The target was an archaeal ASCH domain-containing protein, or possibly one domain of it. The site lay mainly across beta strands, with neighbouring loops and helices at its edges.

Target sequence: MVRATPLFMVKKEVFEWIKTGQKTIELRKGKAKAGDHAVFQCGRSILRGEIISKNEGMLSTLLRNLDFKEVIPSANSIEEAIAYIRKLYGTPDGTFTAYRFSLAR

The starting binder was a 116-residue nanobody: EVQLVESGGGQVETGGSLRLSCQASGSTISDYTTAWFRQRPGKEREFVATINRLNGATTYGSSVKGRFTISRDNAKSTVYLQMNSLKPEDTAVYYCYAVRGGAVSWGQGTQVTVSS

Structure prediction before any mutation:
């Protein structure tokens, strides 16, 4: 079976949150991708992480069951976190996957 | 395949401390990303803490940050959870967890009960 390593393109603000340890959960639209590692990329810079867990669900359900600051550190409420995500994806309908990760240099 | 056995659970008063241990066998613990999860009464299992296998960096769930500390002793193949300033809402079964290459192992769990 081919081993997959999810690649997450992120903007600079998000990359810095991952780099500094403020962000430890990545939300992505769709079902969980295979693989036990994640790569976060911003331009030519990369960070690697080990995936601890994957949880699928509707966005609002996932955010109620998580610490939303681990996803969007700048948010001060779940509503602000949803607004940030909606700005990225437009309408946040359908299944999302929450990837909890531990940064590996 | 790694096998995980938790110990150190028990009853403790609010404000007290406990240290949980997770002994790994069958494989070298340092090859795994390891973590603690817990399941509170009537709740889904939730993330507590993880320690990065390569650089030792730690991450905590929001409800335990600042009170709990995960650590690892690779020579003893043991992962620890130091729990300080315990509250009644910390009452749960605590599970040790290890993952490598998508393969997951769970311990049997150890009960922690925090009384008023």
């Amino acid at each position: 079976m081919v081993r997959a390593t999810p690649l997450f393109m992120v903007k600079k603000e998000v990359f810095e949150w991952i780099k500094t340890g403020q962000k430890t959960i990545e939300l992505r639209k769709g079902k969980a991708k295979a693989g036990d590692h994640a790569v976060f990329q911003c331009g030519r810079s990369i960070l690697r992480g080990e995936i601890i867990s994957k949880n699928e669900g509707m966005l609002s359900t996932l955010l109620r069951n998580l610490d939303f600051k681990e996803v969007i550190p700048s948010a001060n409420s779940i509503e602000e976190a949803i607004a940030y995500i909606r700005k990225l994806y437009g309408t946040p309908d359908g299944t999302f996957t929450a990837y909890r990760f531990s940064l590996a240099r | 395949e790694v096998q995980l056995v938790e110990s150190g659970g028990g009853q403790v008063e609010t404000g007290g401390s406990l240290r949980l241990s997770c002994q790994a066998s069958g494989s070298t613990i340092s090859d795994y990303t390891t973590a603690w999860f817990r399941q509170r009464p009537g709740k889904e299992r939730e993330f507590v803490a993880t320690i990065n296998r390569l650089n030792g960096a730690t991450t905590y769930g929001s409800s335990v940050k600042g009170r709990f500390t995960i650590s690892r002793d690779n020579a003893k193949s043991t992962v620890y959870l130091q729990m300080n300033s315990l509250k009644p809402e910390d009452t749960a079964v605590y599970y040790c967890y290890a993952v490598r290459g998508g393969a997951v192992s769970w311990g049997q769990g150890t009960q922690v009960t925090v009384s008023s």

Numbering runs sequentially along each chain and follows no antibody scheme. All structures and binding effects came from computer modelling, and none was measured. Substitutions always refer to the binder.

At the start, binder T33, F37, T50 and Y97 gathered around target I52. In CDR2, binder N52 hydrogen-bonded to target S102 and the backbone of L103, while binder R53 formed a salt bridge with target E50.

With N52S in CDR2, predicted binding moved down from the starting design. The model could not place this variant reliably, so serine's contacts were unknown. Its shorter side chain may have fallen short of target S102 and L103.

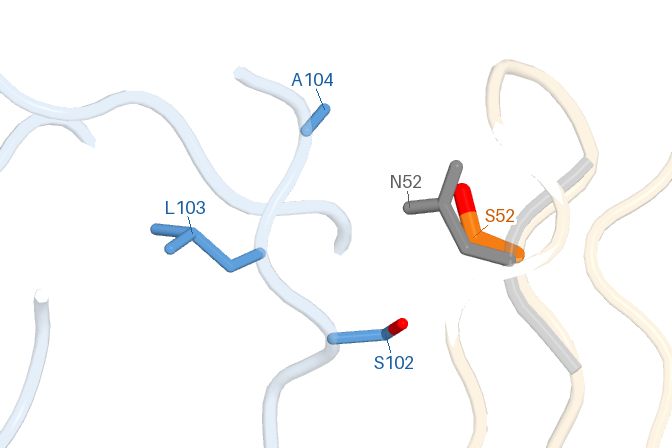
N52S near target S102, L103 and A104, overlaid on the earlier pose, with the old side chain gray, the new one orange and target residues blue. Here and below, any dashes link polar atoms that lie close in one sampled model; the text follows the consensus of the predictions, so the two can differ.

A35S/N52R/R100V was also expected to bind less well than the start, and its pose was uncertain. Binder A35 in CDR1 and R100 in CDR3 had made no consistent contact, so replacing the hydrogen-bonding N52 with a long, charged arginine was the natural suspect, though it was not isolated.

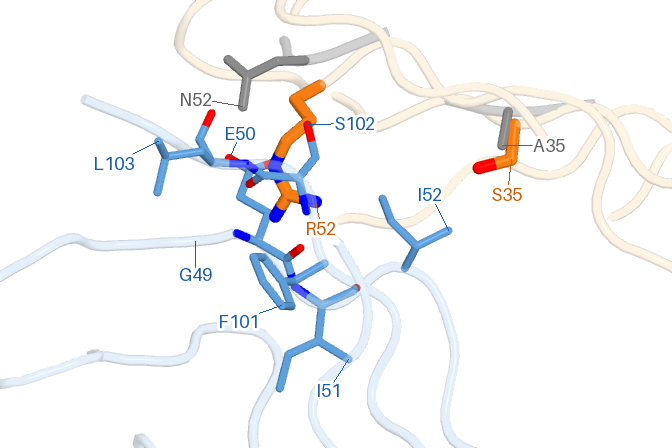
N52R and A35S overlaid on the earlier pose, near target G49 to I52 and F101 to L103.

G101Y in CDR3 raised predicted binding and became the best design so far. Glycine had only grazed target R3 and D36, whereas tyrosine packed against target H37. An aromatic ring offers a broad face to a histidine, which plausibly helped here.

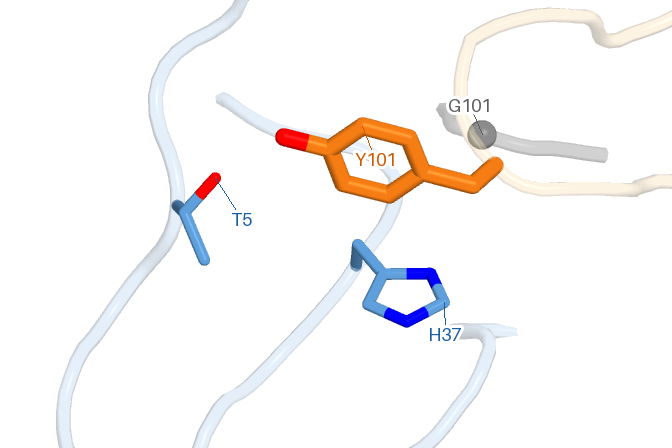
G101Y near target T5 and H37, with the old binder overlaid on the new pose.

Next came R53P in CDR2, which greatly enhanced modelled binding and was carried forward. Arginine's packing and salt bridge with target E50 disappeared, and proline made no lasting contact itself. However, the backbones of binder Y101 and G102 now hydrogen-bonded to E50, and binder T33 traded its hydrogen bond to E50 for packing. Removing arginine may have let CDR3 reach the glutamate, and proline may have stiffened CDR2. A salt bridge was evidently no guarantee that a residue was helping.

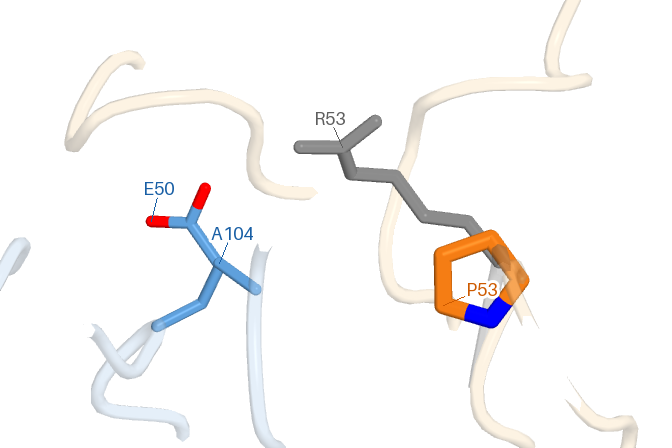
R53P with target E50 and A104.

N52S, retried on this background, was probably a worse binder than the best design so far. Serine kept the hydrogen bond to the target L103 backbone but bonded to S102 through its own backbone. The interface shifted: binder P53, L54 and T59 gained contacts with target R105, L103 and T24, while binder F37, Y97 and V104 lost theirs with target S53, I51 and D36. Asparagine's longer amide seemed to hold the loop at a better distance.

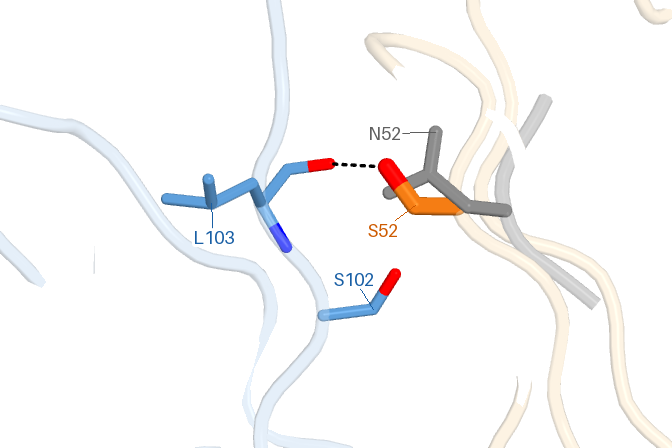
N52S with target S102 and L103.

S30R in CDR1 was likely on par with the best design so far and was not kept. Neither side chain engaged the target, so the added charge had no apparent partner.

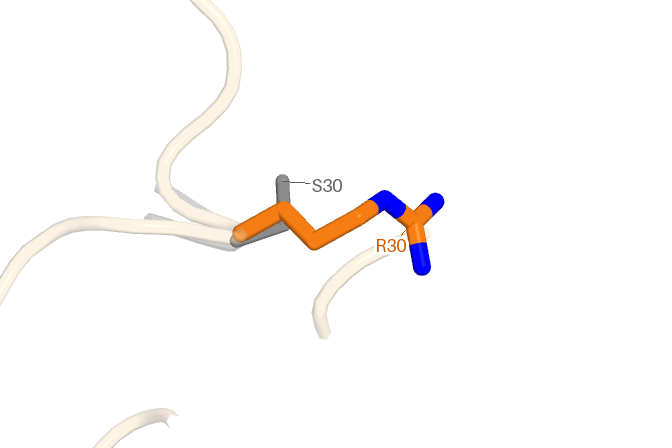
S30R, with no target residue close enough to draw.

With S30R/T33N/A57I, predicted binding again barely moved, and the variant was set aside. Binder T33 had packed against target E50, I52 and S102. Asparagine kept the E50 packing and hydrogen-bonded to S102 and the L103 backbone. In CDR2, I57 brushed target T20 and G21, which alanine had not reached, while R30 stayed uninvolved. Binder T59 gained packing with target T24 and a hydrogen bond to target R100, but binder T50 lost touch with target I52. Gains and losses may have cancelled.

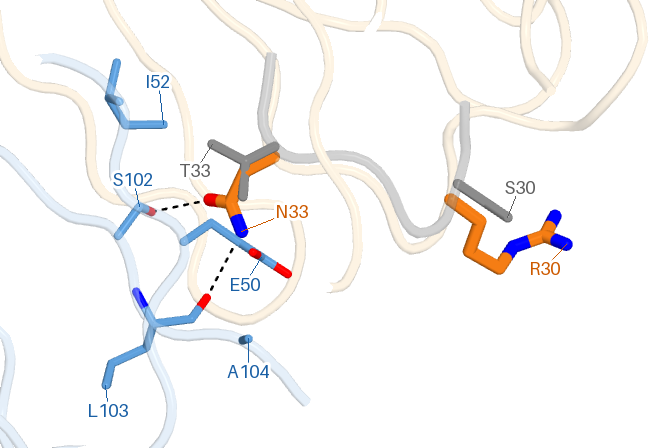
T33N and S30R with target E50, I52, S102, L103 and A104.

T50V in CDR2 was expected to leave binding about level and was not adopted. Valine has nearly threonine's shape and packed against target I52 just as threonine had, suggesting that the hydroxyl was dispensable. Binder T33 lost its packing with target S102 at no evident cost.

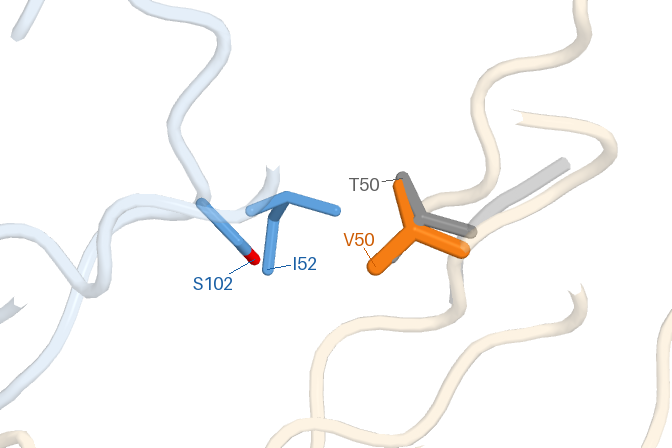
T50V with target I52 and S102.

T59Q/Y97V/G102S sent predicted binding sharply down, with no dependable pose. Binder T59 had only skimmed target T24, E70 and R100, but in CDR3, Y97 had packed against target I52 and bonded to the I51 backbone, and G102 had bonded to target E50. Losing the tyrosine's reach or the glycine's backbone freedom could have hurt, but the three substitutions could not be separated.

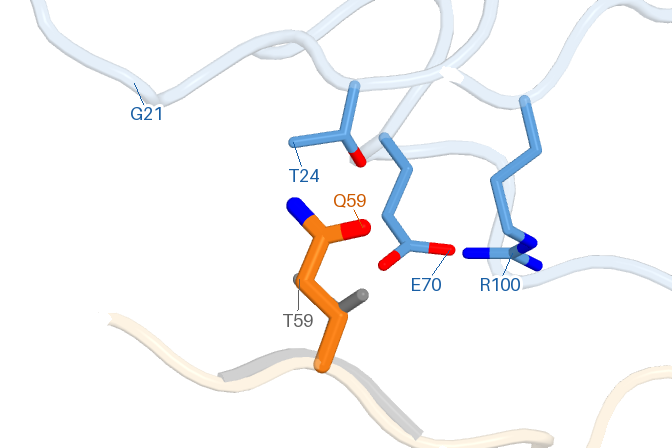
T59Q overlaid on the earlier pose, near target G21, T24, E70 and R100.

The reversion Y101G left modelled binding essentially unaffected, and tyrosine stayed. Glycine gave up the packing with target H37 but retained the backbone hydrogen bond to target E50. The ring that had helped earlier seemed to matter less once R53P was present and that bond had formed.

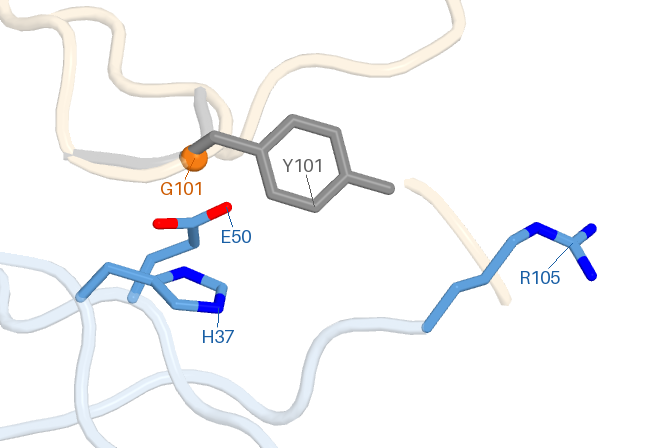
Y101G with target H37, E50 and R105.

T33S/N52L/Y97H was probably a far worse binder, and the model found no convincing placement for it. Leucine could not offer N52's side-chain hydrogen bonding at target S102 and L103, and smaller residues replaced T33 and Y97, both of which had packed against target I52. Any of these might have contributed.

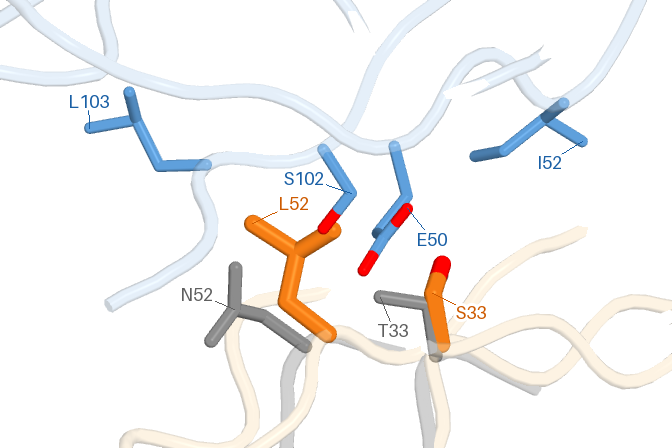
T33S and N52L overlaid on the earlier pose, near target E50, I52, S102 and L103.

T33N/T50V/A57I was likely a better binder and became the best design so far. Binder N33 gave up threonine's contact with target I52 but packed against E50 and S102 and hydrogen-bonded to S102 and the L103 backbone. Binder V50 maintained the packing with target I52, and I57 settled against target G21. Binder T59 again engaged target T24 and R100, and framework K65 gained a salt bridge to target E70.

Each substitution had already appeared in a neutral variant, so the benefit seemed to lie in the combination. Perhaps the more hydrophobic valine preserved the I52 contact that threonine had lost alongside N33 and I57.

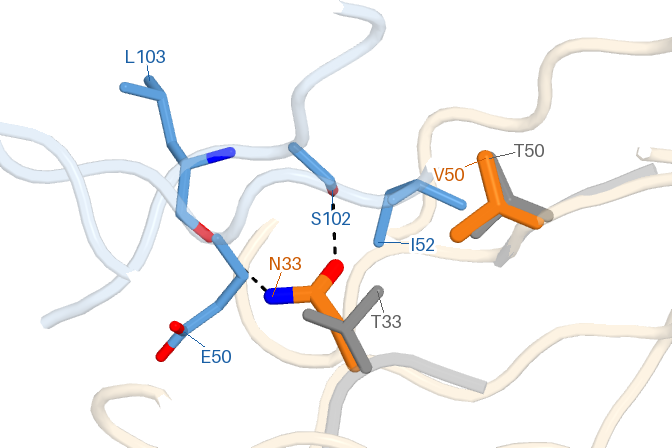
T33N and T50V with target E50, I52, S102 and L103.

With N33S/N52R/Y101G, predicted binding fell far below the new best, and no trustworthy pose emerged. Y101G had been tolerated earlier, so suspicion fell on replacing both asparagines that bonded to target S102 and L103, though neither was isolated here.

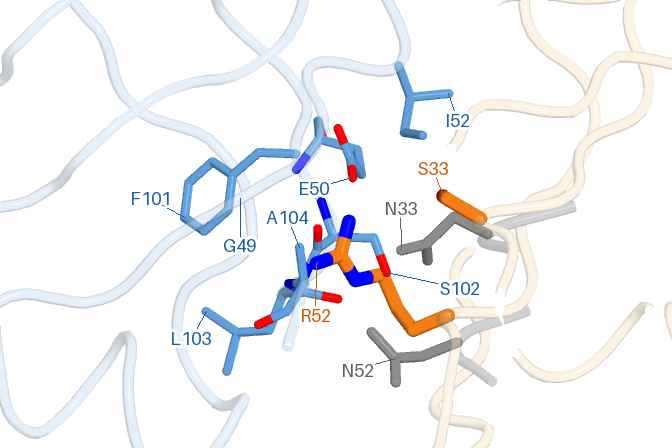
N33S and N52R overlaid on the earlier pose, near target G49, E50, I52 and F101 to A104.

T59L in CDR2 was expected to decrease binding relative to the best design so far. Leucine still packed against target T24 but had no hydroxyl to bond with target R100. Binder I57 also lost target G21, and binder K65 lost its salt bridges to target D67 and E70, suggesting that the larger side chain disturbed this edge of the interface.

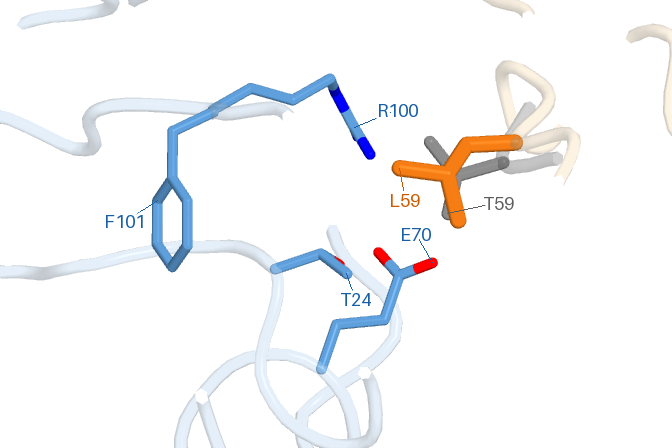
T59L with target T24, E70, R100 and F101.

T59H lowered predicted binding too. Histidine kept the packing with target T24 and hydrogen-bonded to target E70 instead of R100, while binder I57 again lost target G21. Since a polar and a nonpolar replacement both fared worse, threonine's compact size may have been what suited this spot.

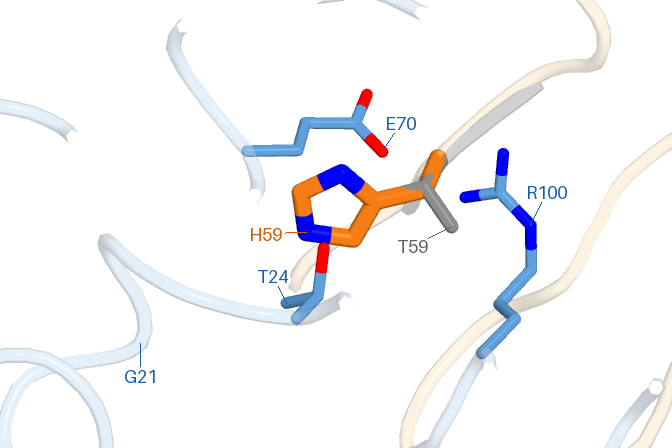
T59H with target G21, T24, E70 and R100.

N33Y in CDR1 greatly diminished modelled binding and left the pose unresolved. Asparagine had fitted against target E50 and S102 while bonding to S102 and L103, and a tyrosine ring was probably too bulky for that space.

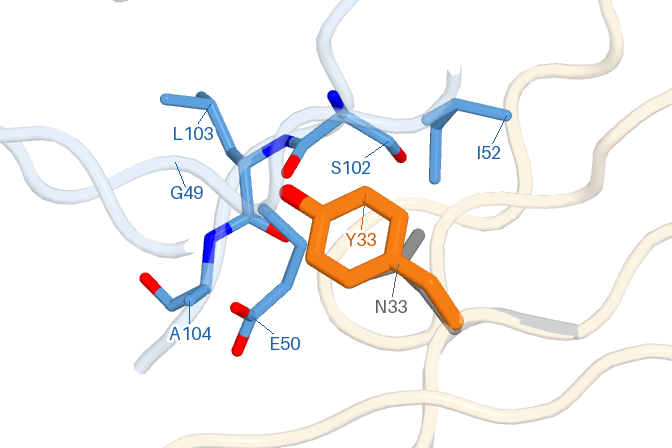
N33Y overlaid on the earlier pose, near target G49, E50, I52, S102, L103 and A104.

Y101F was probably a neutral change and was not kept. Phenylalanine retained the packing with target H37 and the backbone bond to E50, adding packing with R105 and a backbone bond to R3. Binder I57 lost target G21 and binder T59 lost its bond to target R100, so those losses alone may not have explained the position 59 results.

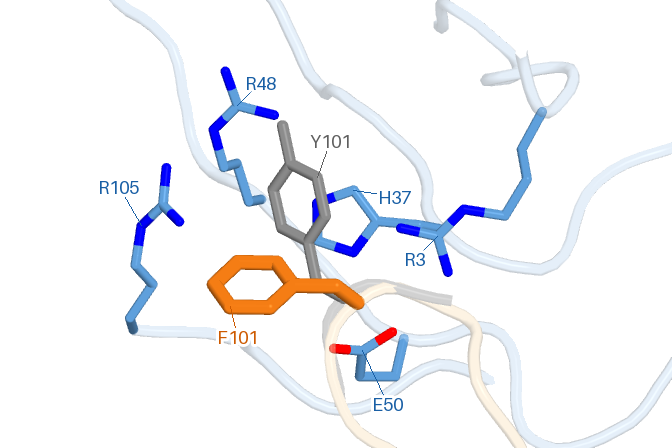
Y101F with target R3, H37, R48, E50 and R105.

The best design overall carried T33N/T50V/R53P/A57I/G101Y. It had a confidently modelled interface and was predicted to bind far better than the start.

Final sequence: EVQLVESGGGQVETGGSLRLSCQASGSTISDYNTAWFRQRPGKEREFVAVINPLNGITTYGSSVKGRFTISRDNAKSTVYLQMNSLKPEDTAVYYCYAVRYGAVSWGQGTQVTVSS

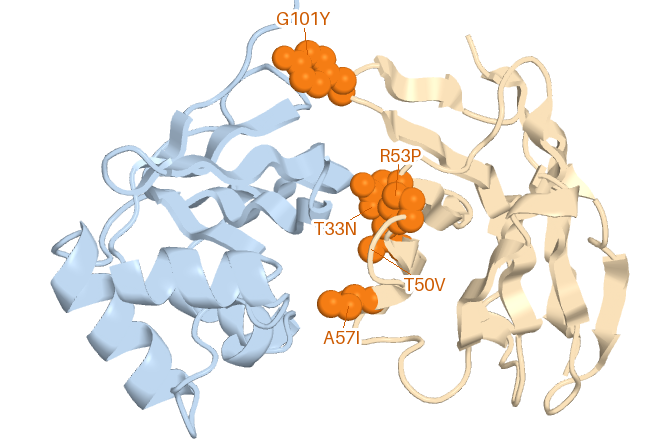
The final complex, with the target pale blue, the binder pale orange and side chains that differ from the start as orange spheres.

For this target, the predictions favored asparagines at binder positions 33 and 52, hydrogen-bonding to target S102 and the L103 backbone. Target I52 was covered by hydrophobic side chains, binder V50 with framework F37 and F47. At target E50, the favored arrangement was proline at binder 53 with backbone bonds from binder 101 and 102, and the side chain at 101 could then vary. Along the edge, a compact threonine at binder 59 suited target T24 and R100, with binder I57 against target G21 and binder K65 paired with target D67 and E70.

The predictions argued against arginine at binder 53, serine at 52, a bulky ring at 33 and larger residues at 59. Every variant that replaced N52 fared worse, and Y97 and G102 were best left alone, although the evidence for those two came only from combined substitutions.